# Fitting a helical minibinder to a DUF222 domain

How does a small protein cover an oily surface without stranding the charges around it? This site, on a DUF222 domain-containing protein from Mycobacteriaceae, is mostly helical and mixes leucines, alanines and tryptophans with arginines and carboxylates. Burying hydrocarbon is favorable, but any polar group stripped of water needs a new partner. All structures and outcomes here are computed, and no experiment has tested whether these designs bind.

Target sequence: MRDKVVHHEMETLREREQLCVLSPVALEIHLRSVERSARSQWPAFVPDSTLDALAPGHLTTMAALELSLAGLWHRAKDGYVVSDLVLVEQLAASPLRRAAHRWATRCASMLVRAWRAVNRDNFVPL

Starting binder sequence: MSRAERRRRALRRFNEKMAEFIRSHSRLIEAIRSAAAGEEEVLRILEETEEKFREFLRAAEEAL

Backbone model:
Amino acid sequence: MRDKVVHHEMETLREREQLCVLSPVALEIHLRSVERSARSQWPAFVPDSTLDALAPGHLTTMAALELSLAGLWHRAKDGYVVSDLVLVEQLAASPLRRAAHRWATRCASMLVRAWRAVNRDNFVPL
Amino acid sequence: MSRAERRRRALRRFNEKMAEFIRSHSRLIEAIRSAAAGEEEVLRILEETEEKFREFLRAAEEAL
């Protein structure tokens, strides 16, 4: 029975479609969780304690909700299950892909910073 | 041109360049994920994405 293979391909299709619609913060957090899963002995799971380390404060709560609604993350008892297992596997297998992904994650971080600065330009100047 | 008009124009360009970068970035992640994509394809898309990122950063600076 190939039910697991069909489920995996359906998850991959959803992930491709959903990345383009994520907020910059949700995208950054998702990419960081994938990198962490590719390096760790516990892939595909983001504990609640790790979530704060990815991006502190209110952004992690809203981003996790967004990722869950998009079907990329699934809420579990003490954290989230990350369903981008194909990407995690490719990163584990290829140093080039890890480097490209790290660069892409860094760019997502810089995107978030630039977006915040442009959209919050009326904060009190010092 | 007024300050408000310059700002609206800069914000429009910022949003346009952000969208272009996000599309290229998404293609890069798709290529990284694909077992069928070779390393040359990943690097080609990375180079395109670097160009779009540079354009985005310039637009962001103009919008600040």

The 64-residue binder has two helices joined by a loop. On helix 1, F14, M18 and F21 lie against the target's W115, V118, L111 and C107. Around the loop, backbone groups hydrogen-bond to the target's R97. Helix 2 runs back across the target's L96, W103, M110 and A114.

Each round edits the reference, meaning the best design so far, and is compared with it. Edits always refer to binder positions.

## The loop and helix 2

What happens with S34A/G38D/E39V? The variant is predicted to bind far worse, and the starting design remains the reference. There, the binder's S34 backbone hydrogen-bonds to the target's R97, G38 grazes the same arginine, and E39 rests on the target's L96. The variant has no reliable bound model, so its new contacts are unknown. Glycine permits backbone angles that other residues resist, and replacing it may strain the loop, but the edits cannot be separated.

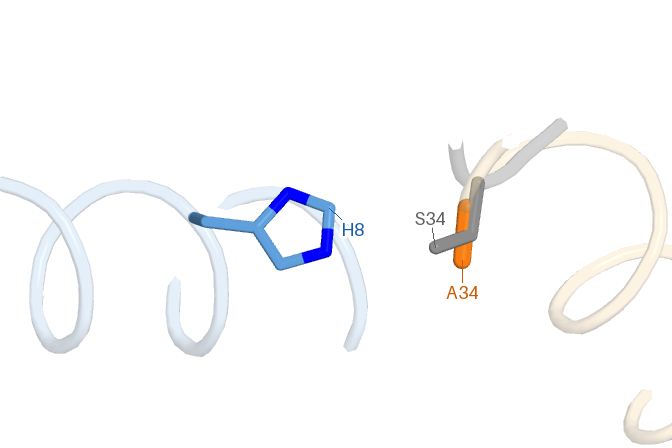
S34A and the target's H8, with the old side chain in gray, the new one in orange and target residues in blue. Here and below, any dashes link polar atoms that lie close in one sampled model; the description keeps to bonds found in a majority of the models.

How does E39H/A60Y fare? It underperforms badly in silico, again without a dependable placement on the target. The binder's E39 normally covers the target's L96 at the start of helix 2, while A60, near the far end, only brushes the target's A114 and V118. A tyrosine may be too bulky for that space, though the histidine could equally be responsible.

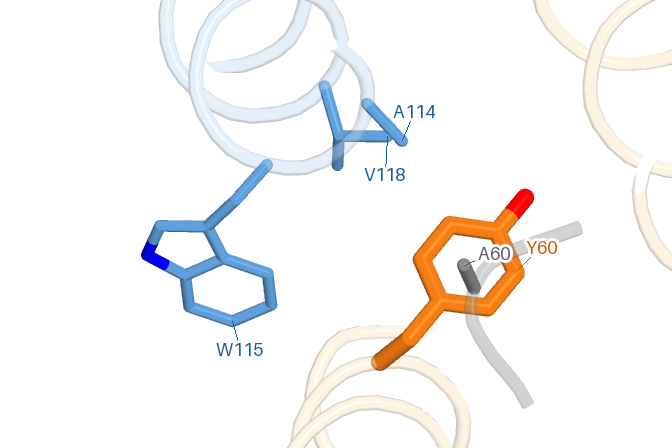
A60Y with the target's A114, W115 and V118.

What does S26A/L46V/L64I do? The modelled interaction gets stronger, and this design becomes the reference. The binder's V46 keeps the leucine's contact with the target's W103, and I64 keeps the terminal contact with the target's A117 and V118. A26 lightly touches the target's L19 and C20, as serine did, and now R16 too. Elsewhere, the binder's V42 meets the target's L96, while binder E30 comes unfavorably close to target E15. Alanine favors helices more than serine does, and the branched side chains may fit more snugly, but these modest changes single out no cause.

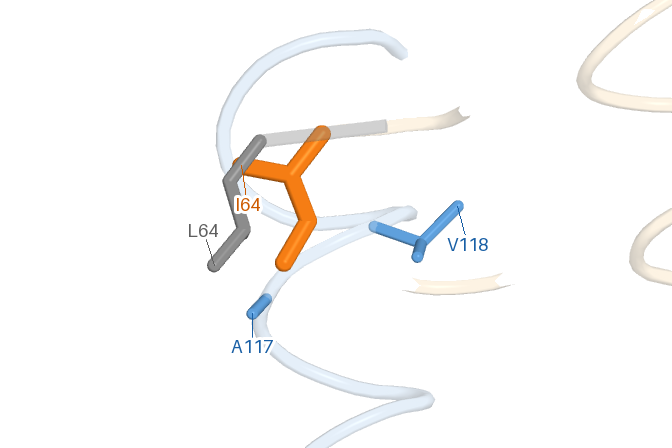
L64I with the target's A117 and V118.

Does A31I/L43M/I64V change the prediction? Modelled binding stays about the same, so the edits are not kept. The binder's position 31 bonds to the target's R97 through its backbone, which isoleucine can also do, and M43 covers the target's L96 as leucine did. The shorter V64 retains the target's A117 but loses V118. Meanwhile, binder E30 trades its proximity to target E15 for a salt bridge with target R16. These swaps may each be harmless, or small gains and losses may cancel.

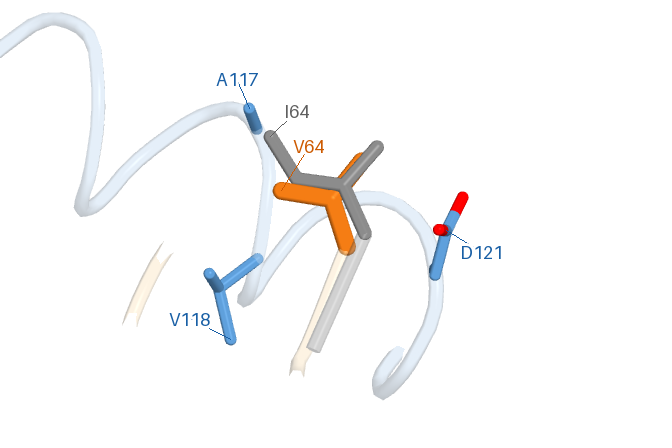
I64V with the target's A117, V118 and D121.

## Helix 1 and its neighbors

What follows from I22L/E30R/E50Q? This combination is expected to reduce affinity and is set aside. The binder's L22 still meets the target's L111 but loses the isoleucine's contact with C20. Binder Q50 stays on the target's W103. At binder position 30, arginine escapes the repulsion from the target's E15 and reaches T12, but now sits near the target's positive R16. With opposite charges side by side on the target, reversing the binder's charge may just exchange one repulsion for another. The lost C20 contact could also contribute.

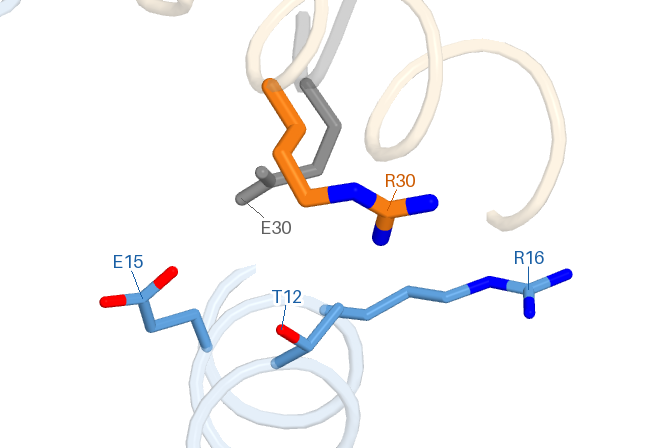
E30R with the target's T12, E15 and R16.

How does the interface take H25W/E39F? The variant is predicted to bind much more weakly. The binder's W25 keeps the histidine's contacts with the target's L27 and A104, including the hydrogen bond to the A104 backbone, and adds L31. Binder F39 still covers the target's L96. The losses lie elsewhere: the binder's I29, A31 and V42 let go of the target's L31, R97 and L96, respectively. The large rings plausibly crowd their neighbors away, so an extra contact at an edited position need not mean a better interface.

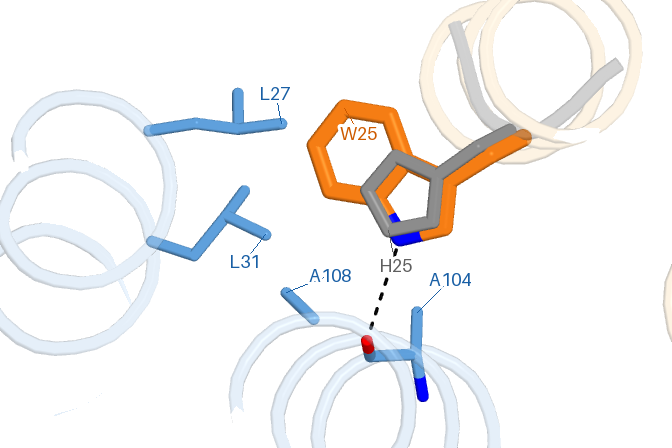
H25W with the target's L27, L31, A104 and A108.

What is the effect of I32D/L57F? It is expected to reduce affinity sharply, and no trustworthy complex emerges. In the reference, the binder's I32 nestles among the target's L87, R97, A100 and H101, while L57 only skims the target's M110. Aspartate would put a short, charged group where hydrocarbon was sheltered, a likely cost even with an arginine nearby. The phenylalanine's share is unknown.

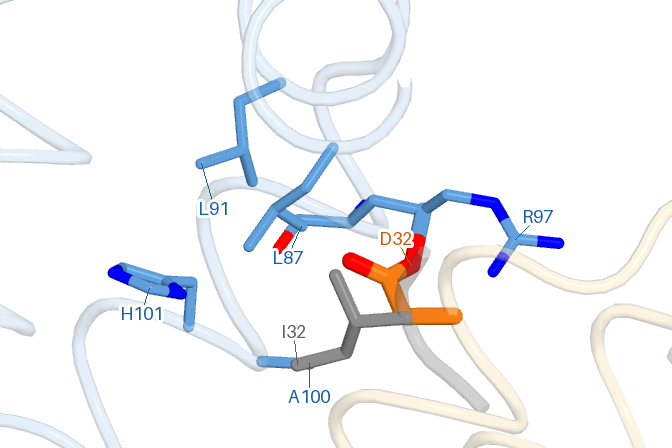
I32D with the target's L87, L91, R97, A100 and H101.

And if the pairing is F21H/I32D? The modelled interaction gets much weaker, though this time the contacts can be read. The binder's D32 retains the backbone hydrogen bond to the target's R97 but loses all the isoleucine's packing. Binder H21 keeps the target's C107 and loses L111. The binder's H25 gains the target's A108, but binder R33 loses a salt bridge to target E15, and V42 leaves target L96. Both edits make an oily contact more polar, which probably explains the decline without showing which matters more.

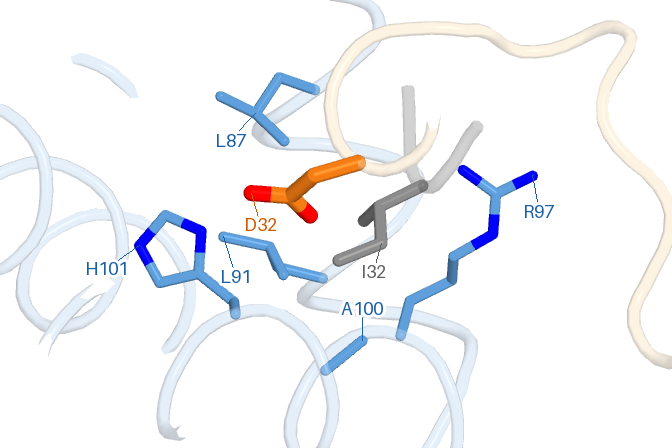
I32D, from the F21H/I32D variant, with the target's L87, L91, R97, A100 and H101.

Where does F14Y/R23L/A31G lead? The design is predicted to bind far worse, with its position on the target unresolved. In the reference, the binder's F14 lies against the target's W115 and V118, R23 grazes the target's C20, and the A31 backbone bonds to the target's R97. Tyrosine may bring an unpaired hydroxyl into an oily patch, and glycine may loosen the end of helix 1. Isoleucine was compatible with position 31 earlier, so any harm there would more likely reflect flexibility than a need for alanine.

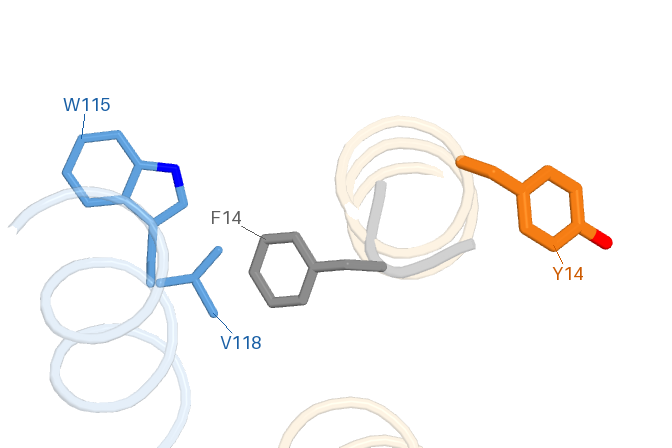
F14Y with the target's W115 and V118, the variant overlaid on the reference's pose.

What comes of M18G/F21L? This pair underperforms by a wide margin in silico. The binder's M18 spanned the target's L111 and W115, whereas glycine makes no lasting contact. Binder L21 holds the target's L111 but no longer reaches C107, and the binder's H25 picks up C107 while losing the target's L27. Removing so much hydrocarbon probably leaves this patch underfilled, and glycine in mid-helix may also destabilize the binder.

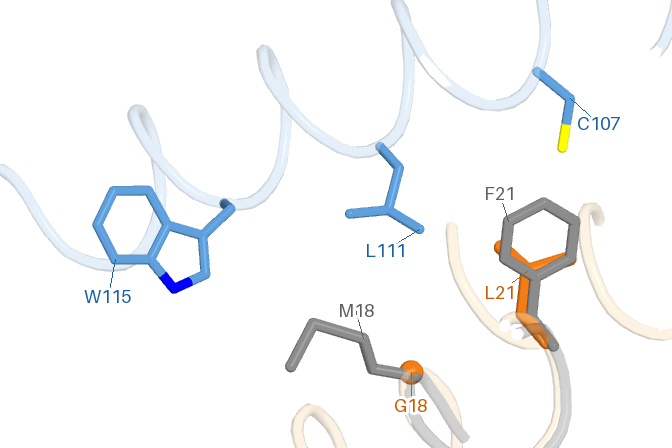
F21L and M18G with the target's C107, L111 and W115.

## The hydrophobic face and the turn

What about M18W/G38Y? Predicted binding is far weaker, and no convincing bound arrangement is found. Tryptophan replaces the binder's flexible methionine against the target's L111 and W115, and tyrosine replaces the loop glycine beside the target's R97. Together with the M18G variant, this suggests that position 18 suits a medium-sized, adaptable side chain. However, both variants carry another edit, and the loop change alone might account for this result.

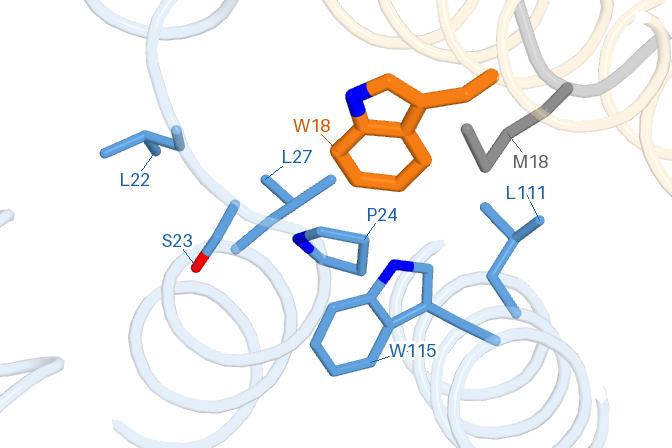
M18W with the target's L22, S23, P24, L27, L111 and W115.

How does F21Y/E39F/F53M compare? The modelled interaction is much weaker, with no well-defined complex. In the reference, the binder's F21 and F53 converge on the target's C107 from different helices, with F21 also covering L111 and F53 covering M110. Adding a hydroxyl to one ring and removing the other ring may disrupt this cluster. E39F, beside the target's L96, also appeared in an earlier setback, so the cluster cannot take all the blame.

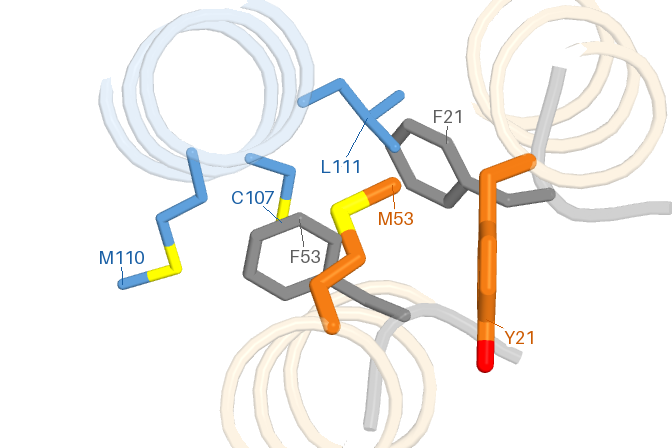
F21Y and F53M with the target's C107, M110 and L111.

What is predicted for E39D/I64L? These chemically mild edits are expected to reduce affinity greatly, leaving no credible pose. Leucine at binder position 64 already contacted the target's A117 and V118 in the starting design, so suspicion falls mainly on E39D. Aspartate is one methylene shorter than glutamate, offering less hydrocarbon to the target's L96, and it favors helices less. Reach alone cannot explain every result here, since variants with larger residues at position 39 also fared poorly.

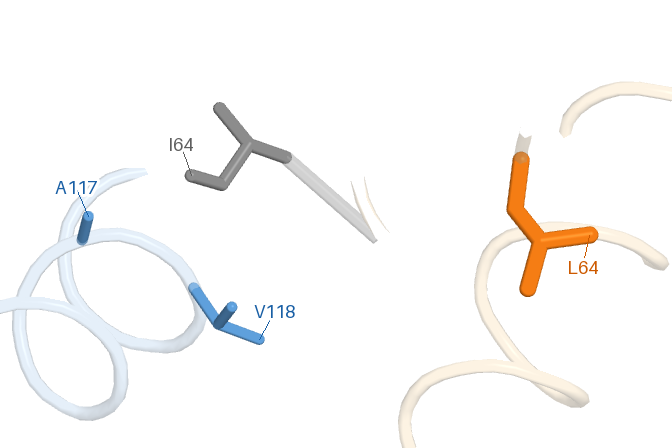
I64L with the target's A117 and V118, the variant overlaid on the reference's pose.

What happens under I29A/F53Y/A63E? The variant is predicted to bind far worse, and the binder shifts on the target. Binder A29 gives up the isoleucine's hold on the target's L19 and L31, only brushing E15 and L87. Binder Y53 keeps the target's C107 but loses M110, and E63 lacks the alanine's contact with the target's V118. In the new position, the binder's L11, I22 and H25 gain the target's V118, L19 and L31, respectively. However, binder M18 leaves target W115, and H25 loses both target L27 and its hydrogen bond to A104. Weakening several hydrophobic supports together probably lets the binder slide.

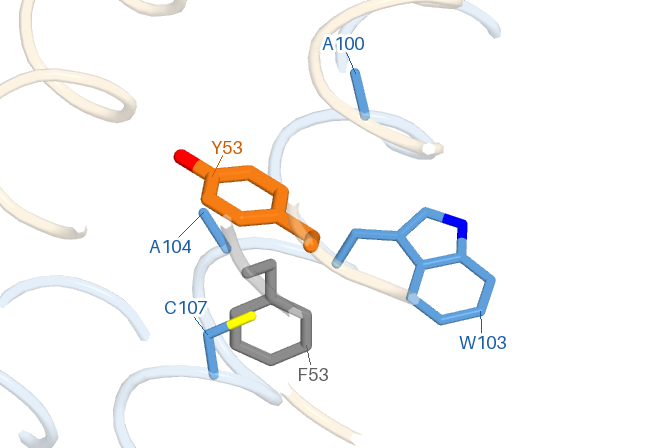
F53Y with the target's A100, W103, A104 and C107, the old binder overlaid on the new pose.

## The chain ends and the polar rim

How does R7Y/L11F/E39Q perform? It falls far short of the reference in silico and cannot be placed with confidence. In the reference, the binder's R7 hydrogen-bonds to the backbone of the target's V118, and L11 lightly touches that valine. Aromatic rings here may sacrifice the bond and crowd the helix end. Binder Q39 preserves glutamate's length near the target's L96 but removes its charge. Without a dependable model, these possibilities remain unresolved.

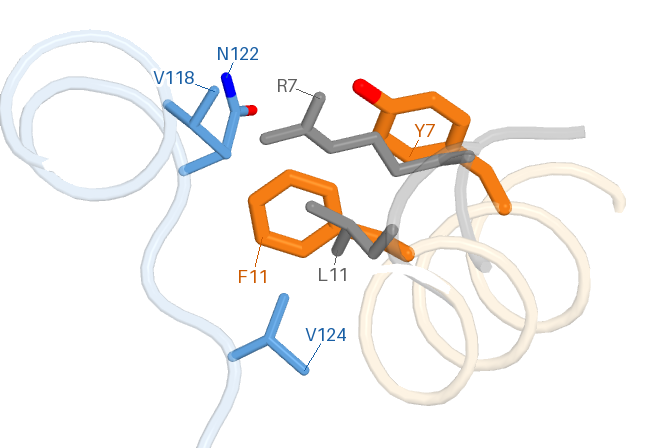
R7Y and L11F with the target's V118, N122 and V124, the variant overlaid on the reference's pose.

What does R7K/A60F bring? The design is predicted to bind more weakly. The binder's K7 loses the arginine's hydrogen bond to the target's V118 backbone and merely grazes the target's N122. Binder F60 makes fuller contact than alanine did, covering the target's A114, A117 and V118. Yet binder A63 loses V118, and I64 loses both A117 and V118. The ring appears to displace its neighbors, consistent with the crowding suspected for A60Y, although the lost hydrogen bond may also matter.

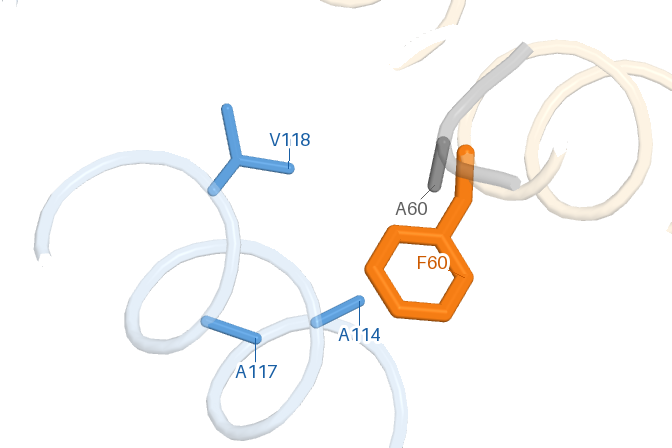
A60F with the target's A114, A117 and V118.

What results from E30Q/A35R? The pair is expected to enhance affinity, and it becomes the reference. The binder's Q30 removes the repulsion with the target's E15, keeps the contact with R16 and adds T12. In the loop, where A35 only skimmed the target's Q90, R35 forms a salt bridge with the target's E89. The binder's R33 gains packing against the target's D84, and the S34 backbone bonds to the target's Q90, although binder I32 loses target L87. A neutral amide beside mixed charges and a cation facing a carboxylate both make chemical sense, but neither edit is tested alone.

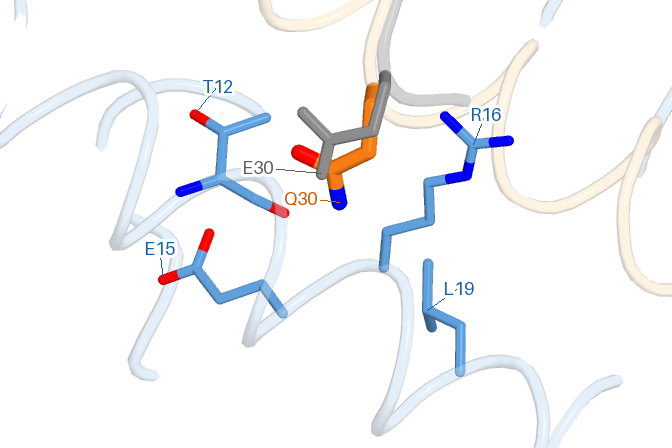
E30Q with the target's T12, E15, R16 and L19.

## What this target wants

The best design overall carries S26A/E30Q/A35R/L46V/L64I. It is predicted to bind far better than the starting design, and its interface is modelled with confidence.

Final binder sequence: MSRAERRRRALRRFNEKMAEFIRSHARLIQAIRSRAAGEEEVLRIVEETEEKFREFLRAAEEAI

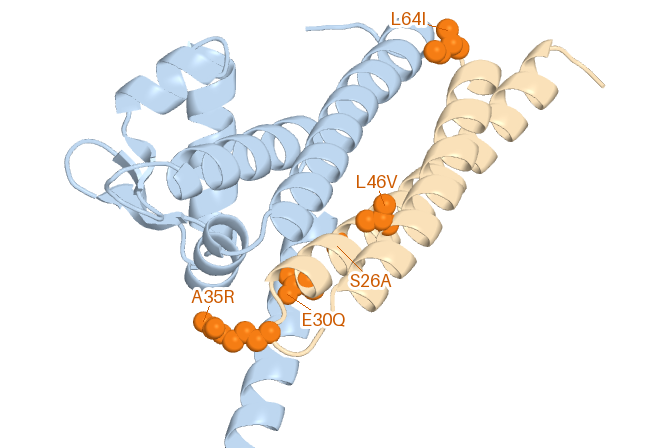
The final complex, with the target in pale blue, the binder in pale orange and side chains that differ from the start as orange spheres.

The predictions favor a continuous, closely fitted hydrophobic face. The binder's F14, M18, F21, F53 and F56 cover the target helix from C107 to V118, while L28, V46, T49 and E50 gather around the target's W103. Binder I29 meets the target's L19 and L31, and I32 fits against the target's R97, A100 and H101. These isoleucines are best kept nonpolar and full-sized. The binder's H25 supplies a ring that also hydrogen-bonds to the target's A104 backbone, and small A60 and A63 with an aliphatic residue at 64 suit the far end.

Around the loop, the models favor preserving the backbone bonds to the target's R97 and Q90, along with binder G38 and E39. Every variant that replaces E39 does much worse in silico, although the contacts do not fully explain why. At the rim, the favored pattern is a neutral amide at binder position 30, beside the target's E15 and R16, with binder arginines at 33 and 35 facing the target's E15, D84 and E89.

Because edits always come in groups, advice about individual positions remains inference. Within that limit, the predictions argue against polar groups in the oily face, trimming its supporting side chains, and large rings that gain contacts by pushing their neighbors off the target.